Side-chain replacements in a nanobody against Cx9C motif-containing protein 4

The target was mitochondrial Cx9C motif-containing protein 4 from leotiomyceta.

Target sequence: MVSRANTSAWNAADSPQGVKDDLKTDPPCHSRACAIQDCLQKSNYSEDKCRSQVDALYECCNEFYKQNGDSASTVSCPKVSLLRLKMKQRAQGL

Starting nanobody sequence: EVQLVESGGGLVQPGGSLTLSCAASGSTDDILTMAWYRQAPGKKRELVAGILFIGHTSYMDSVKGRFTISRDNAKNSVYLQMNSLRAEDTAVYYCAAGILRGRGKSVVYWGQGTLVTVSS

The two are predicted to dock like this:
Amino acid sequence: MVSRANTSAWNAADSPQGVKDDLKTDPPCHSRACAIQDCLQKSNYSEDKCRSQVDALYECCNEFYKQNGDSASTVSCPKVSLLRLKMKQRAQGL
Amino acid sequence: EVQLVESGGGLVQPGGSLTLSCAASGSTDDILTMAWYRQAPGKKRELVAGILFIGHTSYMDSVKGRFTISRDNAKNSVYLQMNSLRAEDTAVYYCAAGILRGRGKSVVYWGQGTLVTVSS
Repeated sequence: MVSRANTSAWNAADSPQGVKDDLKTDPPCHSRACAIQDCLQKSNYSEDKCRSQVDALYECCNEFYKQNGDSASTVSCPKVSLLRLKMKQRAQGL
Repeated sequence: EVQLVESGGGLVQPGGSLTLSCAASGSTDDILTMAWYRQAPGKKRELVAGILFIGHTSYMDSVKGRFTISRDNAKNSVYLQMNSLRAEDTAVYYCAAGILRGRGKSVVYWGQGTLVTVSS
């Protein structure tokens, strides 16, 4: 992949697992969606205990849309407009 | 606010099938999970099946292979297909929708319940 090395390299360097690897799954971000479901099963669907897994999915989905455009889709990610709302709310502690 | 309305309960013989439906209305974009719970007389409410907003599902062990949860995003609805029903499946079934806020505990909305009776 010969792409925007600055953006992709910075994202990969900033993440322990690397969003880069999770964007390569089929569908993209699938492993992070699975992590949410695993957490929900272990916590008997106490969603607040799975906040970090949800945040990790949103991070991957944000990068997916940055790389593929707002009209792209993957079954592992919410619509881009909902994603951006949720990320804004979470940055504000809402 | 989210409103949930269950339907599809009834009387069925052992080995039979039923489909439960749960229609959600209101602020449904915030829903992270939808789930079916059940409560038999004298027992605590227990999680039967859950579905994450992106379609991933989970089931309690005793219903795996017999029950299937699914959703129809266009209708904001969740379904529970129940096959090979047994007497121990008799309960009031409740639909629940979970919303995860940026901070604090999740908010859960509940439906009114629909009775499923499995009896010969």

All structures and outcomes were computed rather than measured, with each effect judged by how a structure prediction model scored the interface.

1. The first mutant combined L32F in CDR1 with R103Y in CDR3, and it ranked worse than the starting design, which served as the reference. Binder Leu32 had rested against target Glu47 and Val54, and binder Arg103 against target Gly93. The mutant could not be placed reliably on the target, so its contacts were unknown. One of the new aromatic rings may have been hard to accommodate, but the effects of the two replacements could not be separated.

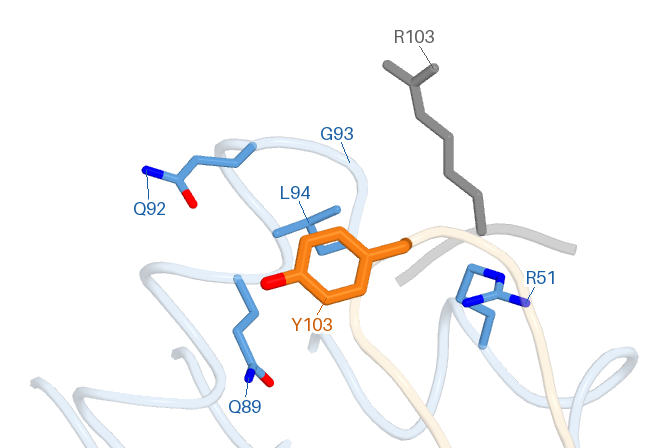
R103Y is overlaid on the reference pose near target Arg51, Gly93 and Leu94, with the old side chain gray, the new one orange and target residues blue. Throughout, dashed lines are the polar contacts of just the one model drawn; the description keeps to bonds found in a majority of the models.

2. With S58N in CDR2, computed binding went down sharply. Binder Ser58 had formed hydrogen bonds with target Gln37 and Tyr45 while lying against target Gln41. No dependable complex was obtained with asparagine. Although an amide can also form hydrogen bonds, it is larger and holds its polar atoms farther from the backbone, which probably suited this site less well than a small hydroxyl.

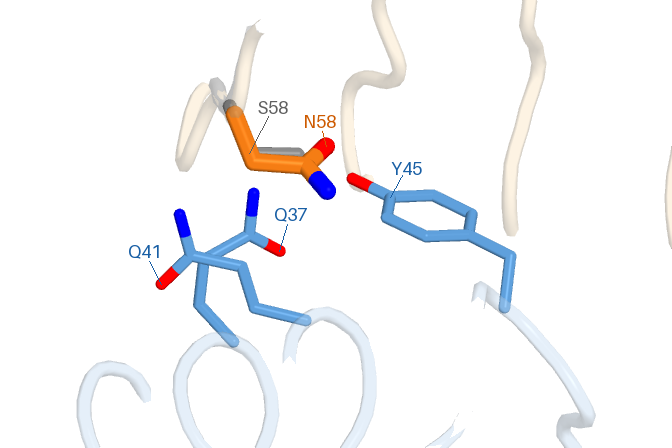
S58N is superimposed on the reference pose beside target Gln37, Gln41 and Tyr45.

3. At the same position, S58D decreased predicted affinity. The binding geometry was again uncertain, leaving no evidence that aspartate could take over the hydrogen bonds to target Gln37 and Tyr45. Since both a neutral amide and a charged carboxylate fell short of serine, size and hydrogen-bond geometry seemed a likelier explanation than charge alone.

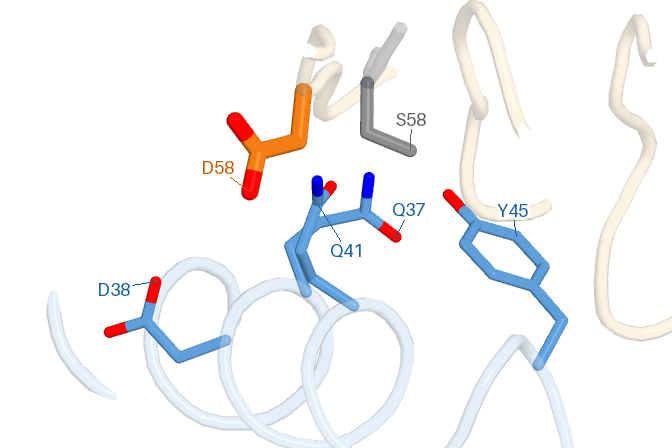
S58D is shown with target Gln37, Asp38, Gln41 and Tyr45.

4. The pair D30G in CDR1 and H56G in CDR2 was far inferior by the score. In the reference, binder Asp30 formed a salt bridge with target Lys86, while binder His56 lay against Ala33, Cys34 and Gln37 of a target helix. The mutant had no trustworthy pose. Glycine removes a side chain and loosens the backbone, so lost charge pairing, lost packing or added flexibility could each have contributed.

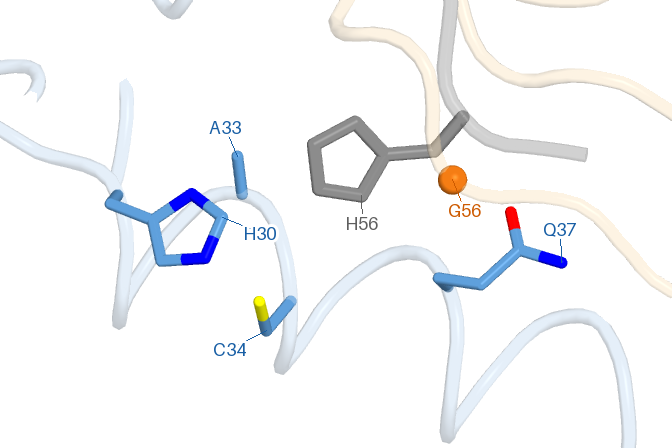
H56G is shown beside target His30, Ala33, Cys34 and Gln37.

5. Two CDR3 replacements, L100R and R101K, were predicted to diminish binding greatly. Binder Leu100 had nestled among target Glu47, Asp48, Arg51 and Val54, and binder Arg101 had a backbone hydrogen bond with target Arg51. The new contacts could not be established. Lysine preserved the charge at 101, whereas arginine at 100 put a positive group in place of a hydrophobic one near target Arg51, a plausible but unisolated cause.

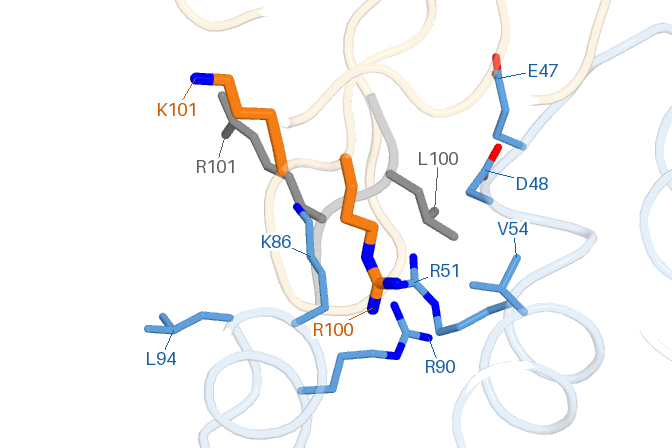
L100R and R101K are laid onto the reference pose near target Glu47, Asp48, Arg51 and Val54.

6. A mutant carrying D30A in CDR1 and L52V in CDR2 ranked far worse. Alanine could not supply the salt bridge from binder Asp30 to target Lys86, and valine has a shorter reach than binder Leu52, which had touched target Ile36. Either shortening might have been responsible, and the predicted complex was too uncertain to distinguish them.

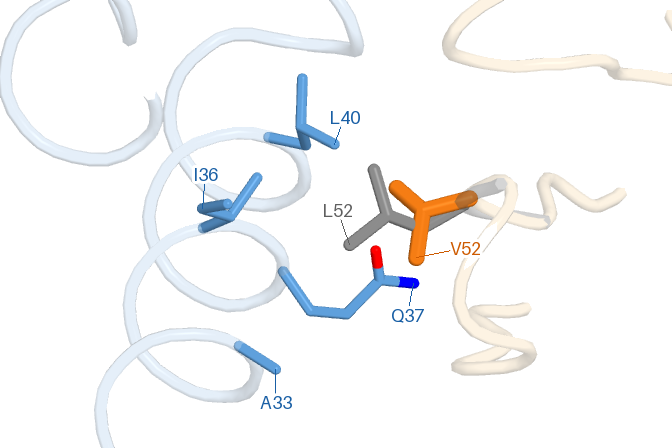
L52V is placed on the reference pose with target Ala33, Ile36, Gln37 and Leu40.

7. Computed binding went down when I51A and I54Y were made together in CDR2. Binder Ile51 had only grazed target Tyr45, whereas binder Ile54 had packed against target Ala33 and Ser76. No reliable arrangement emerged for the mutant. Tyrosine may have been too bulky, or alanine may have left the CDR2 loop less well supported.

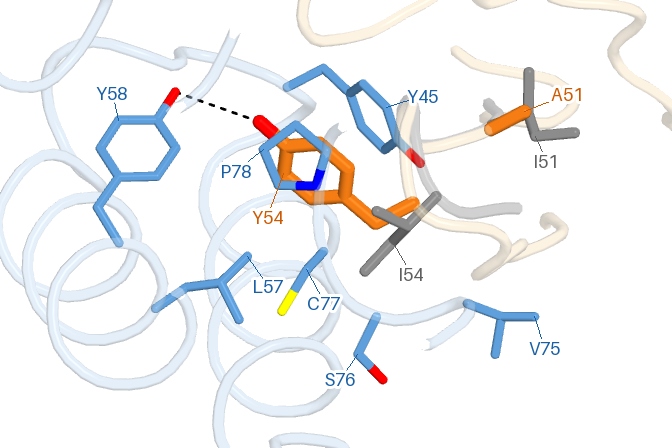
I54Y and I51A are shown with target Tyr45, Leu57, Tyr58 and Val75 through Pro78.

8. The single CDR3 replacement V108K increased predicted affinity greatly. Binder Val108 had made no persistent contact with the target, but lysine formed a salt bridge with target Glu47 and a hydrogen bond to the backbone of target Tyr45. Backbone hydrogen bonds also appeared between binder Ile51 and target Tyr45, and between binder Leu100 and target Lys86. The long, positively charged side chain apparently reached polar partners that valine could not use. This mutant became the reference.

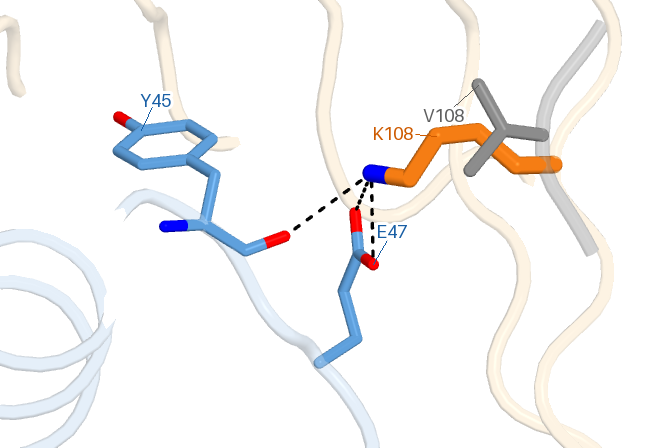
V108K is shown with target Tyr45 and Glu47.

9. Against the new reference, K105T in CDR3 ranked far worse. Binder Lys105 had made only glancing contact with target Asp48 and Arg51, yet the threonine mutant could not be positioned with confidence. Such sparse contacts did not explain so large a loss. Removing a positive charge near the acidic target residue, or altering the loop's shape, remained possible causes.

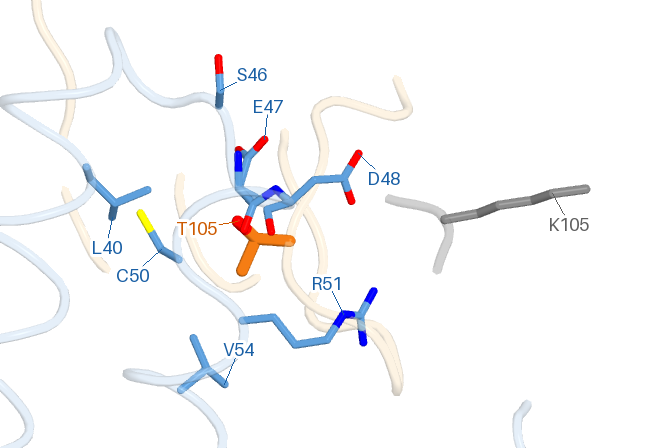
K105T is overlaid on the reference pose near target Glu47, Asp48 and Arg51.

10. Together, I54T and H56F in CDR2 were predicted to boost binding strongly. Binder Thr54 kept the contact with target Ser76 but gave up the one with Ala33. Binder Phe56 covered target Ala33, Cys34 and Gln37, as histidine had, and extended to target His30. Elsewhere, binder Phe53 gained contact with target Ser76, while binder Leu32 parted from target Val54. A small polar residue beside the target loop and a nonpolar one on the helix may have fitted better, although neither could be credited separately. Both were carried forward with Lys108.

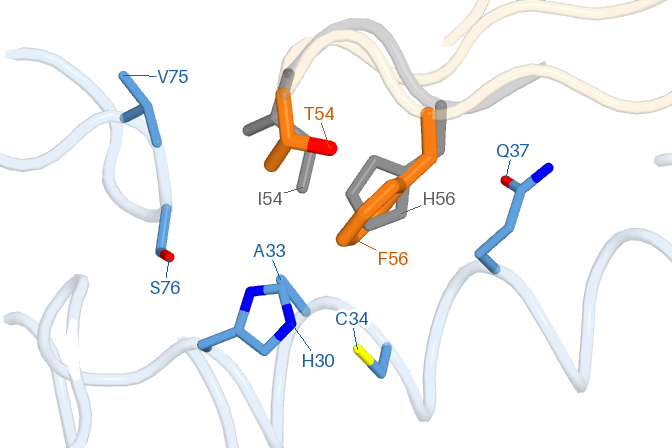
H56F and I54T are shown among target His30, Ala33, Cys34, Gln37 and Ser76.

11. Predicted affinity decreased steeply with R101W and R103W in CDR3. Binder Arg101 had shared a backbone hydrogen bond with target Arg51, and binder Arg103 had merely brushed Gly93 and Leu94 at the end of the target chain. The mutant's placement was unresolved. The old contacts offered little explanation, but exchanging two flexible, charged side chains for large rings could have disturbed the loop.

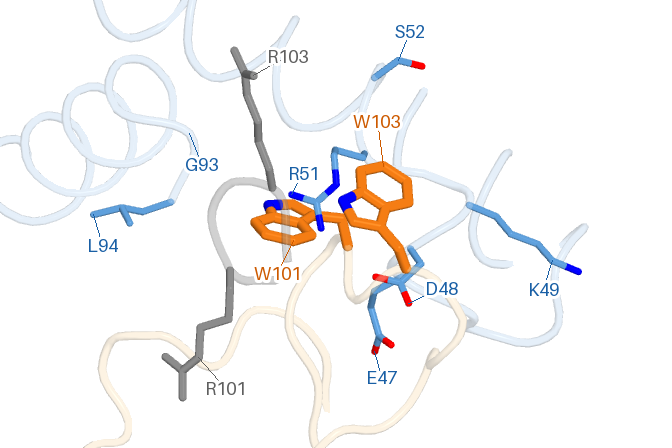
R101W and R103W are superimposed on the reference pose near target Asp48, Arg51, Gly93 and Leu94.

12. On its own, R103H left computed binding essentially unchanged. Binder His103 sat more closely against target Gly93 and Leu94 than arginine had, and its backbone formed a hydrogen bond with that of target Leu94. The closer fit brought no evident benefit, and arginine seemed dispensable here. The reference was retained.

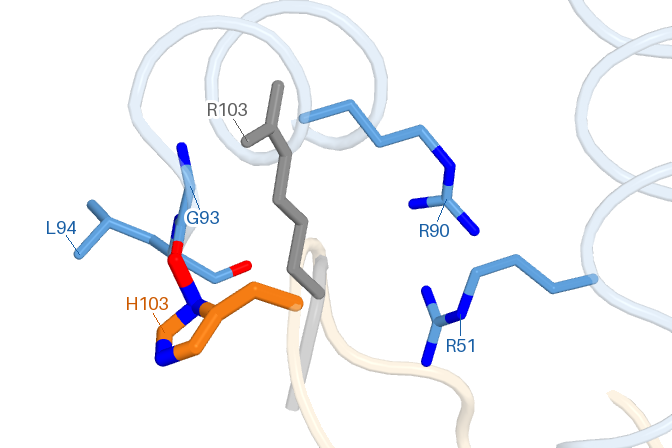
R103H is shown with target Arg51, Arg90, Gly93 and Leu94.

13. The CDR2 mutant T54V was inferior by the score. Valine touched target Ser76 just as threonine had, but binder Phe53 lost its packing against target Ser76 and Cys77, and binder framework Tyr37 lost a hydrogen bond to the backbone of target Asn44. Binder Leu32 regained contact with target Val54. Because valine resembles threonine with a methyl in place of the hydroxyl, the comparison suggested that the hydroxyl helped seat CDR2 against the target loop.

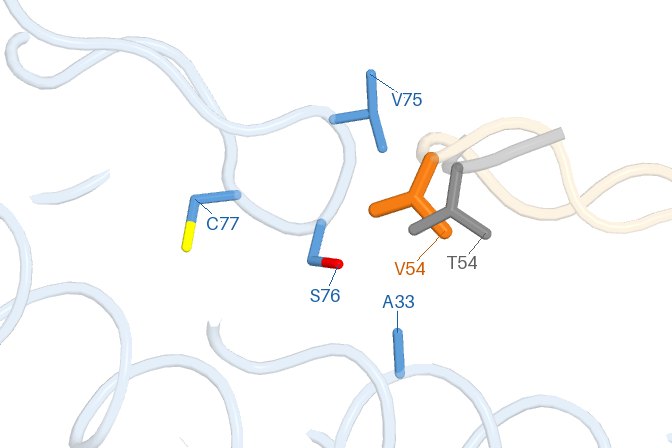
T54V is shown beside target Ala33, Val75, Ser76 and Cys77.

14. With G104S and V107I in CDR3, the design ranked about level with the reference. Binder Ser104 preserved glycine's backbone hydrogen bond with target Arg51, and neither valine nor isoleucine at binder position 107 engaged the target consistently. These modest enlargements were presumably tolerated because neither side chain carried the interface. They were not kept.

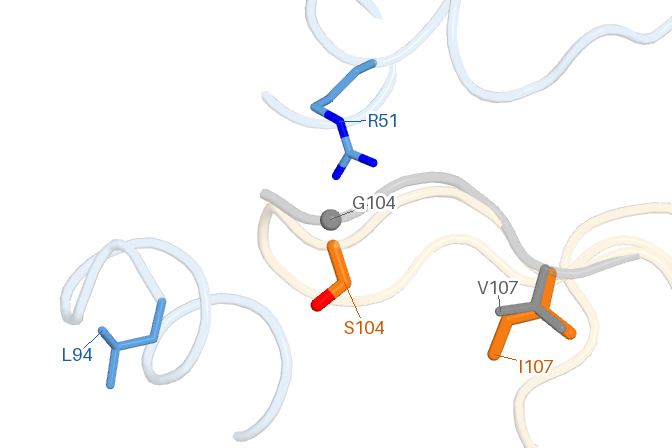
G104S and V107I are shown with target Arg51 and Leu94.

15. F56G in CDR2 made little difference to predicted affinity. Binder Phe56 had covered target His30, Ala33, Cys34 and Gln37, whereas glycine scarcely reached target Gln37 and Tyr45. New packing between binder Leu52 and target Leu40 may have compensated. The ring thus appeared unnecessary in this background, which pointed tentatively to I54T as the source of the gain in mutant 10 and cautioned against blaming H56G for mutant 4. The reference kept Phe56.

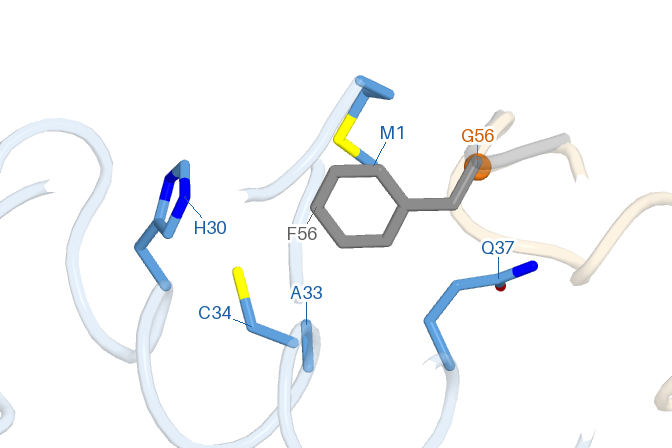
F56G is shown with target His30, Ala33, Cys34 and Gln37.

16. Combining F53N with T54V in CDR2 sent computed binding far down. Binder Phe53 had lain against target Leu57, Ser76, Cys77 and Pro78, but asparagine managed only a marginal contact with target Leu82. Binder Val54 touched target Ser76, as threonine had, and also Cys77. Since T54V alone had cost less, the additional loss probably came from removing the aromatic ring from this largely nonpolar patch.

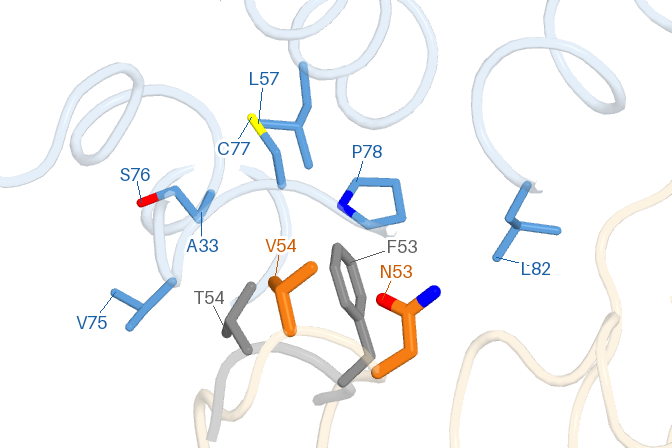
T54V and F53N are shown among target Leu57, Ser76, Cys77, Pro78 and Leu82.

17. The mutant with D30E in CDR1 and F56L in CDR2 was superior by the score. Binder Glu30 maintained the salt bridge with target Lys86 and also packed against it. Binder Leu56 no longer reached target His30 but still touched Ala33, Cys34 and Gln37, adding a backbone hydrogen bond with Gln37. Binder Thr54 gained packing against target Ala33, and binder Ser58 against target Gln37. The longer acid may have met the lysine more comfortably, or leucine may have let CDR2 settle closer. Both replacements entered the reference.

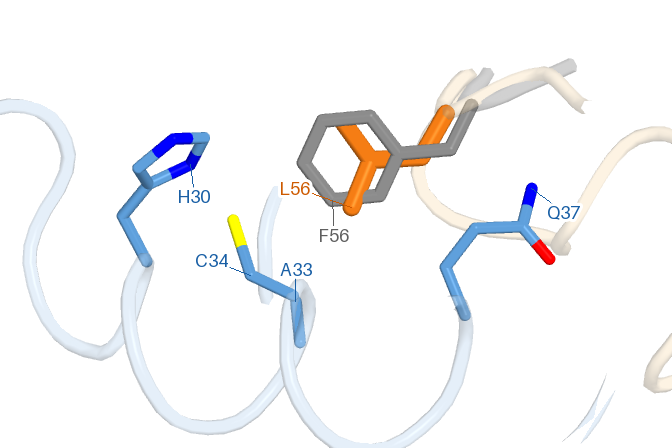
F56L is shown beside target His30, Ala33, Cys34 and Gln37.

Mutant 17 was the best design of the series and ranked far better than the start. It differed by D30E, I54T, H56L and V108K, and its interface was predicted with confidence.

Final nanobody sequence: EVQLVESGGGLVQPGGSLTLSCAASGSTDEILTMAWYRQAPGKKRELVAGILFTGLTSYMDSVKGRFTISRDNAKNSVYLQMNSLRAEDTAVYYCAAGILRGRGKSVKYWGQGTLVTVSS

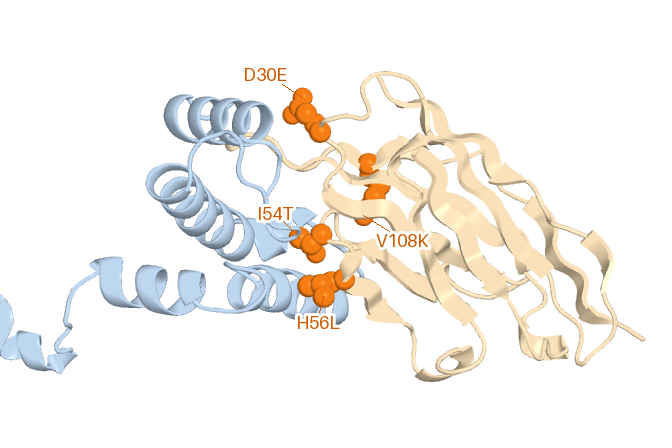
The whole final complex is shown with the target pale blue, the binder pale orange and the side chains that differ from the start as orange spheres.

The predictions favored a binder with lysine at 108 to reach target Glu47 and the Tyr45 backbone, a small serine at 58 beside target Gln37 and Gln41, and threonine rather than valine at 54 beside target Ser76. They also favored lysine over threonine at binder position 105, for reasons the contacts left unclear. Each of these preferences rested on a single replacement.

Paired replacements gave less direct support for an aromatic ring at binder position 53 against target Leu57 and Pro78, an acidic side chain at 30 facing target Lys86, and leucines at 52 and 100 against the target helices. Binder position 56 accepted leucine, phenylalanine or glycine in the later designs, and 103, 104 and 107 tolerated some change without predicted gain. The changes to avoid in the binder, by these predictions, were asparagine or aspartate at 58, valine at 54, threonine at 105 and loss of the ring at 53. Removing the acid at 30, placing a charge at 100, or adding bulky aromatics at 32, 54, 101 or 103 also warranted caution, although each was tested only alongside another replacement.